# Fitting a nanobody to CbiX

How can flexible loops grip a surface that mixes greasy patches, polar side chains and exposed backbone? This is the problem posed by the cobalamin biosynthesis protein CbiX from an unclassified Candidatus Omnitrophota organism. Burying hydrocarbon is favorable, but polar groups that give up water need new partners.

The target, possibly one domain of the protein: MKHFLVVSHGSRSPKTKQEMTALVAKLKEKVRSGQVSYAFLEIESPSIPQAVDNSVKEGAAEIVLVLNFLNPGRHVDEDVPRIVQEAQKKYPKVSFRITQPVGQHSKIVDLFLDMM

The starting nanobody: QVQLVESGGGLVQAGGSLRLSCAVSGRGVSRFDMGWFRQAPGKEREFVAGISGIGGSTYVADSAKGRFTISRDNAKNSVYLQMDSLKPEDTALYYCAAIDMWGVNPSLRPEEYDYWGQGTQVTVSS

Every structure and every change in binding described here is predicted, not measured. Numbering is sequential along each chain and follows no antibody scheme.

Initially, the binder's CDR3 lies along a target strand carrying Arg97 and Ile98, CDR2 meets a helical surface around target Pro81, and CDR1 reaches target Gln100 in a loop. Each trial makes replacements in the best binder so far, called the parent sequence.

## Trial 1

A colleague expects Asp114 to Asn, in CDR3, to weaken binding. Do the predictions agree?

Result: No, predicted binding is stronger, and this becomes the parent sequence. Neither side chain makes lasting contact with the target, although binder Met101 gains contact with target Ile98. Removing the charge may affect the loop indirectly, but the contacts do not establish why.

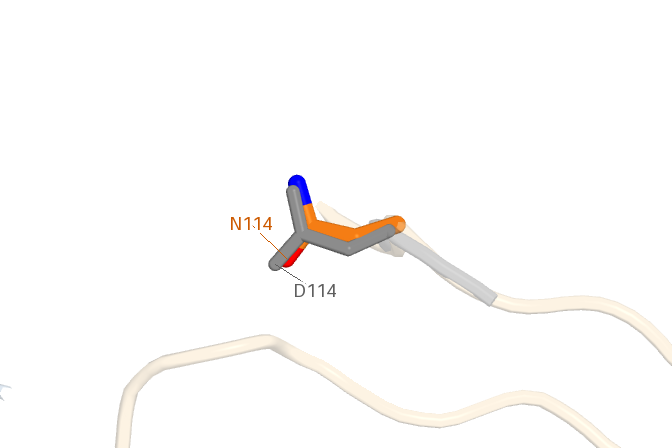
Asp114 to Asn, with the old side chain gray and the new one orange; target residues, blue in the close-ups, are too distant to appear here. Dashes in these pictures mark polar contacts in a single prediction; only those that persist from model to model count as bonds in the text.

## Trial 2

Is a variant with Arg31 to Glu, Gly55 to His and Ile99 to Asn better, worse or the same?

Result: Much worse in the prediction, so it is set aside. The parent's Arg31, in CDR1, forms a salt bridge with target Asp77 and hydrogen bonds to target Gln100 and Gln104. Binder Gly55 and Ile99 only graze the target. The variant cannot be placed reliably; reversing a charge beside target Asp77 is a plausible cause, though not isolated here.

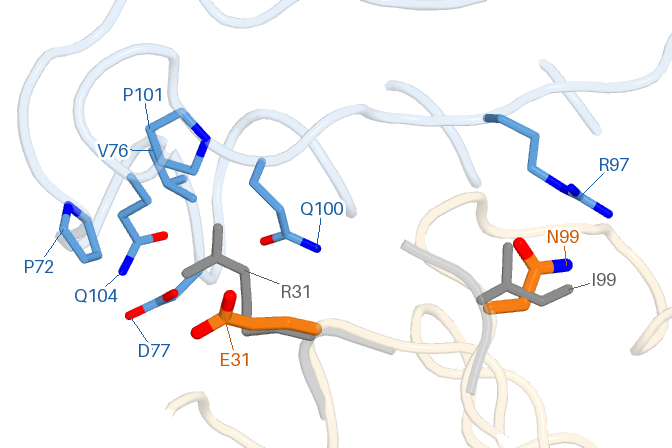
Arg31 to Glu and Ile99 to Asn, laid onto the parent's pose, near target Asp77, Arg97 and Gln100.

## Trial 3

Do Arg31 to Tyr, Met101 to Tyr and Trp102 to Phe hurt binding?

Result: Yes, predicted binding falls sharply, and the parent stays. Besides Arg31's polar bonds, this disturbs two CDR3 residues: Met101, lying against target Val64, Arg97, Ile98 and Thr99, and Trp102, covering target Val76, Pro81 and Ile98. No dependable binding arrangement emerges, and no single replacement can be blamed.

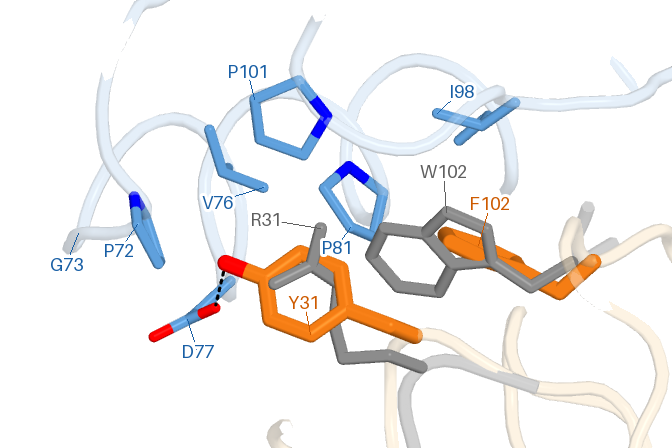
Arg31 to Tyr and Trp102 to Phe near target Val76, Asp77, Pro81 and Ile98.

## Trial 4

Is my colleague right to expect poorer binding from Phe32 to His, Ile99 to Leu and Ser107 to Thr?

Result: No, predicted binding improves, and all three are carried forward. Where their predecessors only brush target Arg97, Leu99 rests against it and Thr107 hydrogen bonds to it. His32 makes a slight new contact with target Gln100, and binder Asn105 gains a hydrogen bond to target Gln88. Engaging both the hydrocarbon stem and polar tip of the target arginine may help, but the credit is shared.

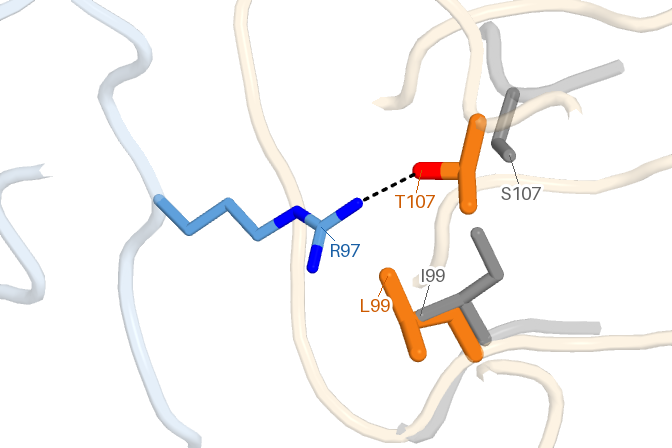
Ser107 to Thr and Ile99 to Leu beside target Arg97.

## Trial 5

How does a variant with Arg31 to His, Leu99 to Ser and Val104 to Ser compare with the parent sequence?

Result: It is predicted to be far worse and is dropped. His31 still touches target Asp77 but lacks the salt bridge, and Ser99 hardly reaches target Arg97. Ser104 adds hydrogen bonds to target Gln88 and Phe96, while binder Arg27 and Asp33 find salt bridges. However, binder Ile54 loses target Pro81, and Met101 loses target Val64 and Ile98. The new polar bonds apparently cannot repay these losses.

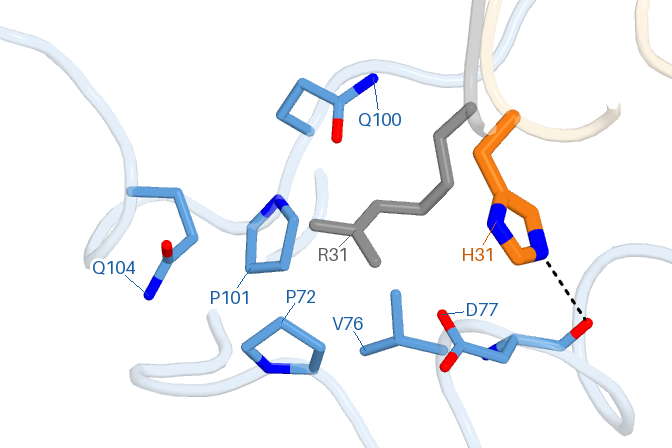
Arg31 to His near target Asp77, Gln100 and Gln104.

## Trial 6

Does combining Asp100 to Thr, Trp102 to Ile and Thr107 to Tyr harm binding?

Result: Yes, severely in the prediction, so the parent stands. Ile102 keeps the backbone hydrogen bond to target Ile98 but loses the ring's contacts with that residue and target Pro81. Position 100 remains only lightly engaged. Tyr107 lies against target Arg97 and hydrogen bonds to target Glu62, yet binder Arg31 loses its bonds to target Gln100. Peripheral gains seem unable to offset a loosened center.

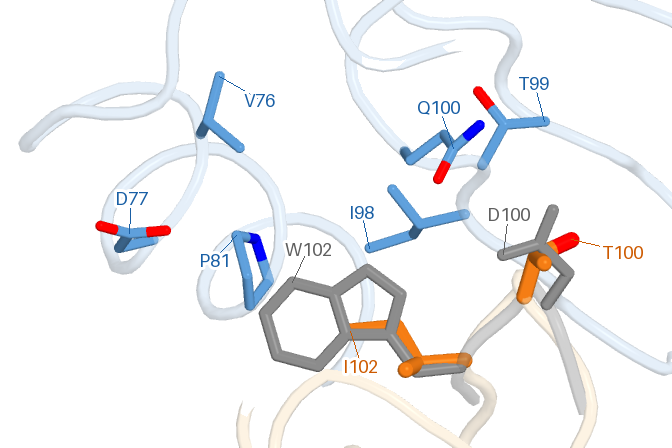
Trp102 to Ile and Asp100 to Thr near target Pro81, Ile98 and Gln100.

## Trial 7

A colleague suspects that Leu99 to Asp, Trp102 to Phe and Leu108 to Phe weaken binding. Is that so?

Result: No, the variant is predicted to bind more strongly and becomes the parent sequence. Asp99 trades nonpolar contact with target Arg97 for a salt bridge, while binder Thr107 loses its hydrogen bond there. Phe102 gives up target Pro81 but keeps both side-chain and backbone contact with target Ile98. Neither residue at 108 engages the target steadily. Charge pairing is a plausible, unisolated explanation. Phe102 also appears in trial 3, so its presence alone does not decide an outcome.

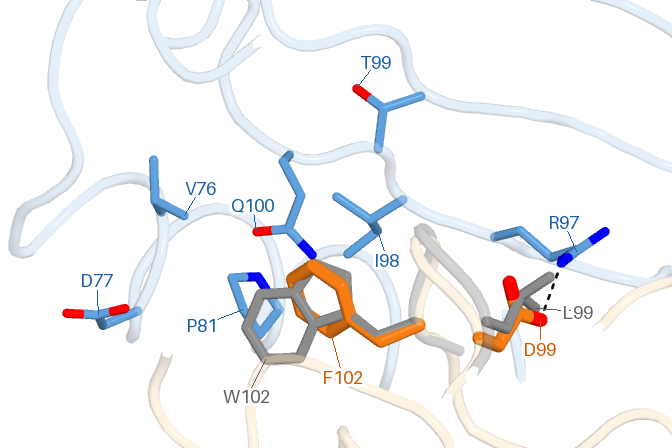
Trp102 to Phe and Leu99 to Asp near target Pro81, Arg97 and Ile98.

## Trial 8

Do Arg31 to Lys, Gly103 to Arg and Val104 to Asn leave binding better, worse or the same?

Result: Far worse by prediction, with no trustworthy placement, and none is kept. In this parent, Arg31 leans on target Val76 and bonds to target Gln100 and Gln104. Lysine preserves its charge but not its broad hydrogen-bonding tip. Arginine may also crowd position 103, where glycine skims target Phe96, and asparagine removes a nonpolar contact with target Gln88.

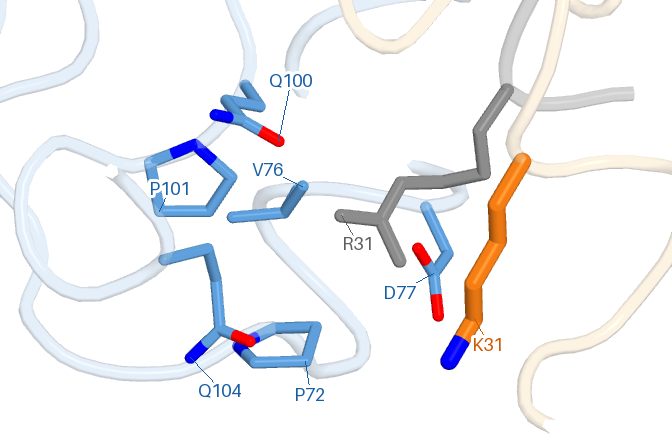
Arg31 to Lys near target Val76, Asp77, Gln100 and Gln104.

## Trial 9

Does Gly55 to Tyr, in CDR2, hurt binding?

Result: Yes, predicted binding is weaker, so glycine stays. Glycine only grazes target Gln85, whereas tyrosine lies against it and target Pro81, hydrogen bonding to the proline's backbone. But binder Ile54 shifts from target Val84 and Gln85 toward Asp77, binder Arg31 loses target Gln104, and binder Glu112 approaches the like-charged target Glu62. The ring seems to make its contacts by displacing others.

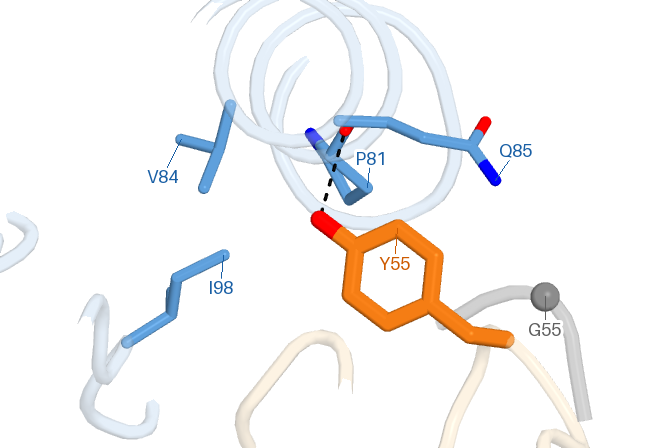
Gly55 to Tyr near target Pro81, Val84 and Gln85.

## Trial 10

Is it true, as a colleague thinks, that Arg31 to Asn, Met101 to Pro and Phe102 to Tyr weaken binding?

Result: Yes, the predicted loss is large, and the parent is retained. The variant's position is uncertain, leaving only inferences. Asparagine lacks arginine's reach, proline constrains the backbone where methionine spreads along the target strand, and tyrosine brings a hydroxyl to the ring beside target Ile98.

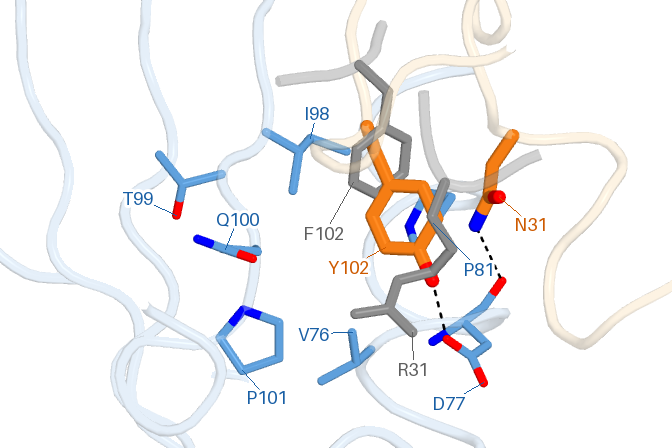
Phe102 to Tyr and Arg31 to Asn near target Asp77, Ile98 and Gln100.

## Trial 11

Where does a variant with His32 to Asp, Ile54 to Ser and Met101 to Val stand against the parent sequence?

Result: Far below it in predicted binding, so it is discarded. His32 makes only a glancing contact, but Ile54 nestles among target Pro81, Val84, Gln85 and Ile98. Shortening both it and Met101 probably removes much buried nonpolar surface, although the variant has no reliable placement to confirm this.

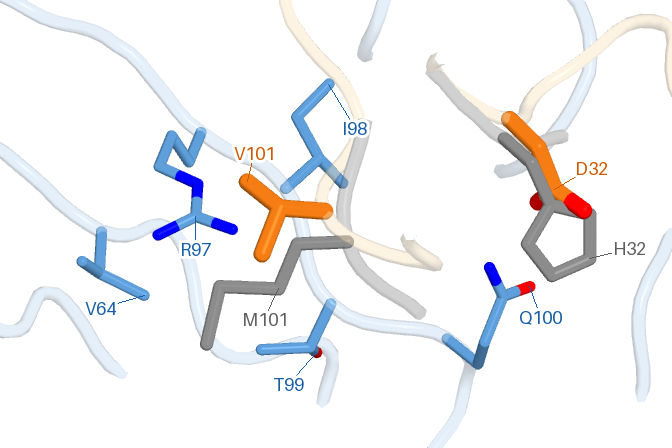
Met101 to Val and His32 to Asp, laid onto the parent's pose, near target Val64, Arg97, Ile98 and Gln100.

## Trial 12

Do Arg27 to Pro, His32 to Val and Val104 to Ile impair binding?

Result: Yes, predicted binding drops steeply, and the parent remains. The original residues make modest contacts, Arg27 and His32 with target Gln100 and Val104 with target Gln88. These do not readily explain why the variant has no convincing fit. Proline might reshape CDR1.

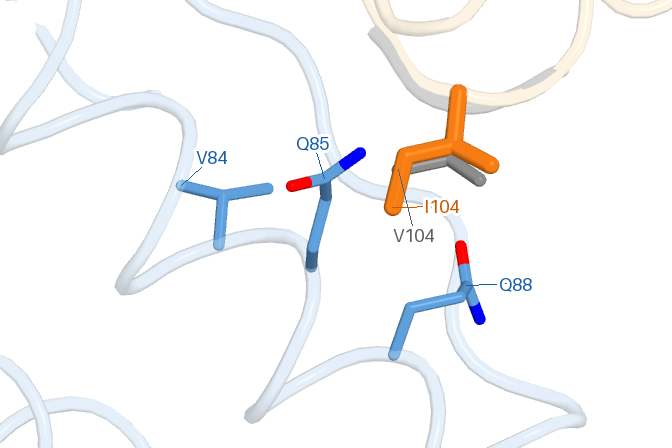
Val104 to Ile near target Val84, Gln85 and Gln88.

## Trial 13

My colleague expects Asp100 to Asn to bind more poorly. Does it?

Result: No, predicted binding is comparable, and Asp100 is kept. Both residues hydrogen bond to target Gln100 through their backbone, which may explain why the charge matters little. Binder Arg27 loses contact with that glutamine at no evident cost.

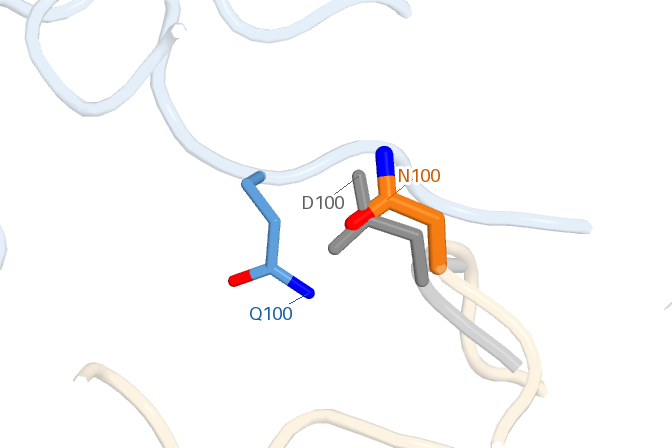
Asp100 to Asn beside target Gln100.

## Trial 14

Is binding better, worse or unchanged with Arg27 to Gly, Ile54 to Leu and Phe102 to Leu?

Result: Much worse as modelled, and the variant is dropped. Gly27 no longer reaches target Gln100. Leu54 retains target Pro81 and Ile98 but loses Val84 and Gln85, and Leu102 keeps only its backbone bond to target Ile98. Binder Arg31 also loses its side-chain hydrogen bonds. Shape appears to matter as well as hydrophobicity.

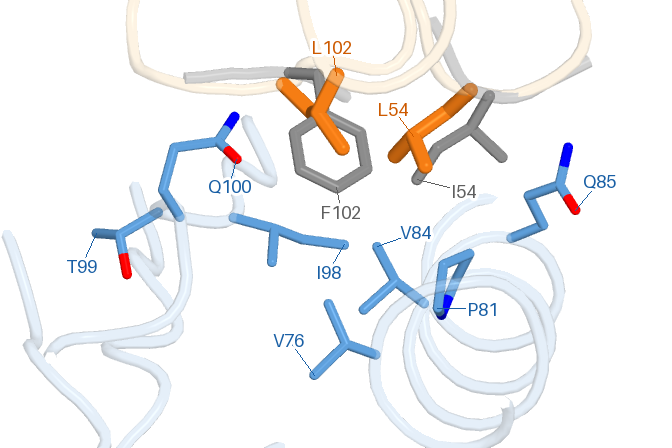
Ile54 to Leu and Phe102 to Leu near target Pro81, Val84, Gln85 and Ile98.

## Trial 15

Does Arg31 to Glu, on its own, hurt binding?

Result: Yes, the predicted loss is large, so arginine stays. Glu31 keeps the backbone hydrogen bond to target Gln100 but loses the side-chain contacts with target Val76, Gln100 and Gln104. Its negative charge may also be unwelcome near target Asp77. This replacement alone could account for trial 2.

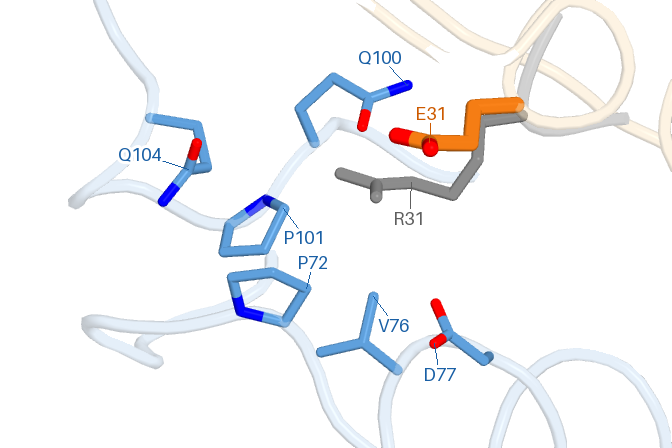
Arg31 to Glu near target Val76, Asp77, Gln100 and Gln104.

## Trial 16

Would a colleague be justified in expecting weaker binding from Arg27 to Asn, Arg31 to Met and Phe102 to Ile?

Result: Yes, predicted binding is far weaker, and the parent is kept. Asn27 and Met31 both lose steady contact with the target, suggesting that length without a polar tip is insufficient at 31. Ile102 again keeps only the backbone bond to target Ile98.

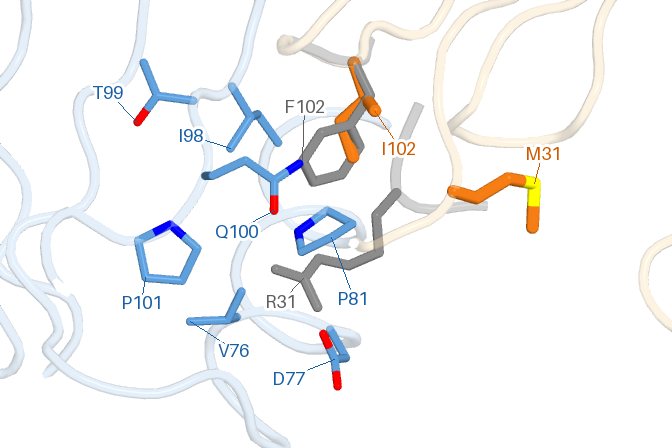
Phe102 to Ile and Arg31 to Met near target Val76, Ile98 and Gln100.

## What this target asks of a binder

The best design comes from trial 7, with a confidently modelled interface and predicted binding far better than at the start. It carries Phe32 to His, Ile99 to Asp, Trp102 to Phe, Ser107 to Thr, Leu108 to Phe and Asp114 to Asn.

Its sequence: QVQLVESGGGLVQAGGSLRLSCAVSGRGVSRHDMGWFRQAPGKEREFVAGISGIGGSTYVADSAKGRFTISRDNAKNSVYLQMDSLKPEDTALYYCAADDMFGVNPTFRPEEYNYWGQGTQVTVSS

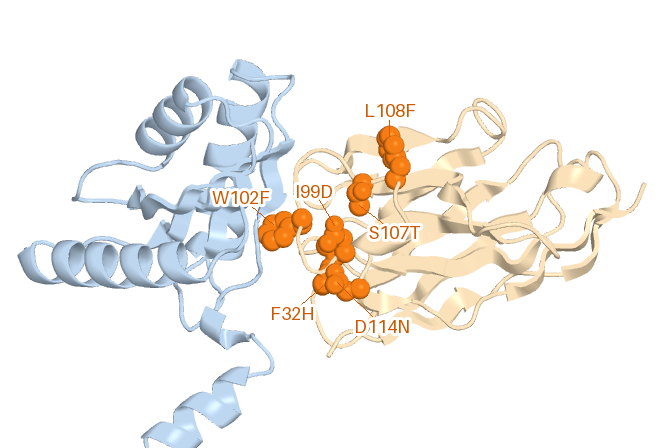
The final complex, with the target pale blue, the binder pale orange and side chains that differ from the start as orange spheres.

The predictions favor arginine at binder position 31, reaching target Gln100 and Gln104. Every variant lacking it fares far worse, though only glutamate is tried alone.

They also favor a nonpolar center around target Ile98: isoleucine at binder position 54, flexible methionine at 101, and phenylalanine or tryptophan at 102, whose backbone pairs with the target strand. Binder Asp99 and Glu112 complement target Arg97, and binder Val104 rests against target Gln88. These preferences come from contacts and combined replacements, so they are less certain individually. Binder position 100 accepts aspartate or asparagine, and asparagine is favored at 114.

The predictions argue against a negative charge at 31, a bulky ring at 55, aliphatic substitutes at 102, and new polar bonds gained at the expense of the nonpolar center.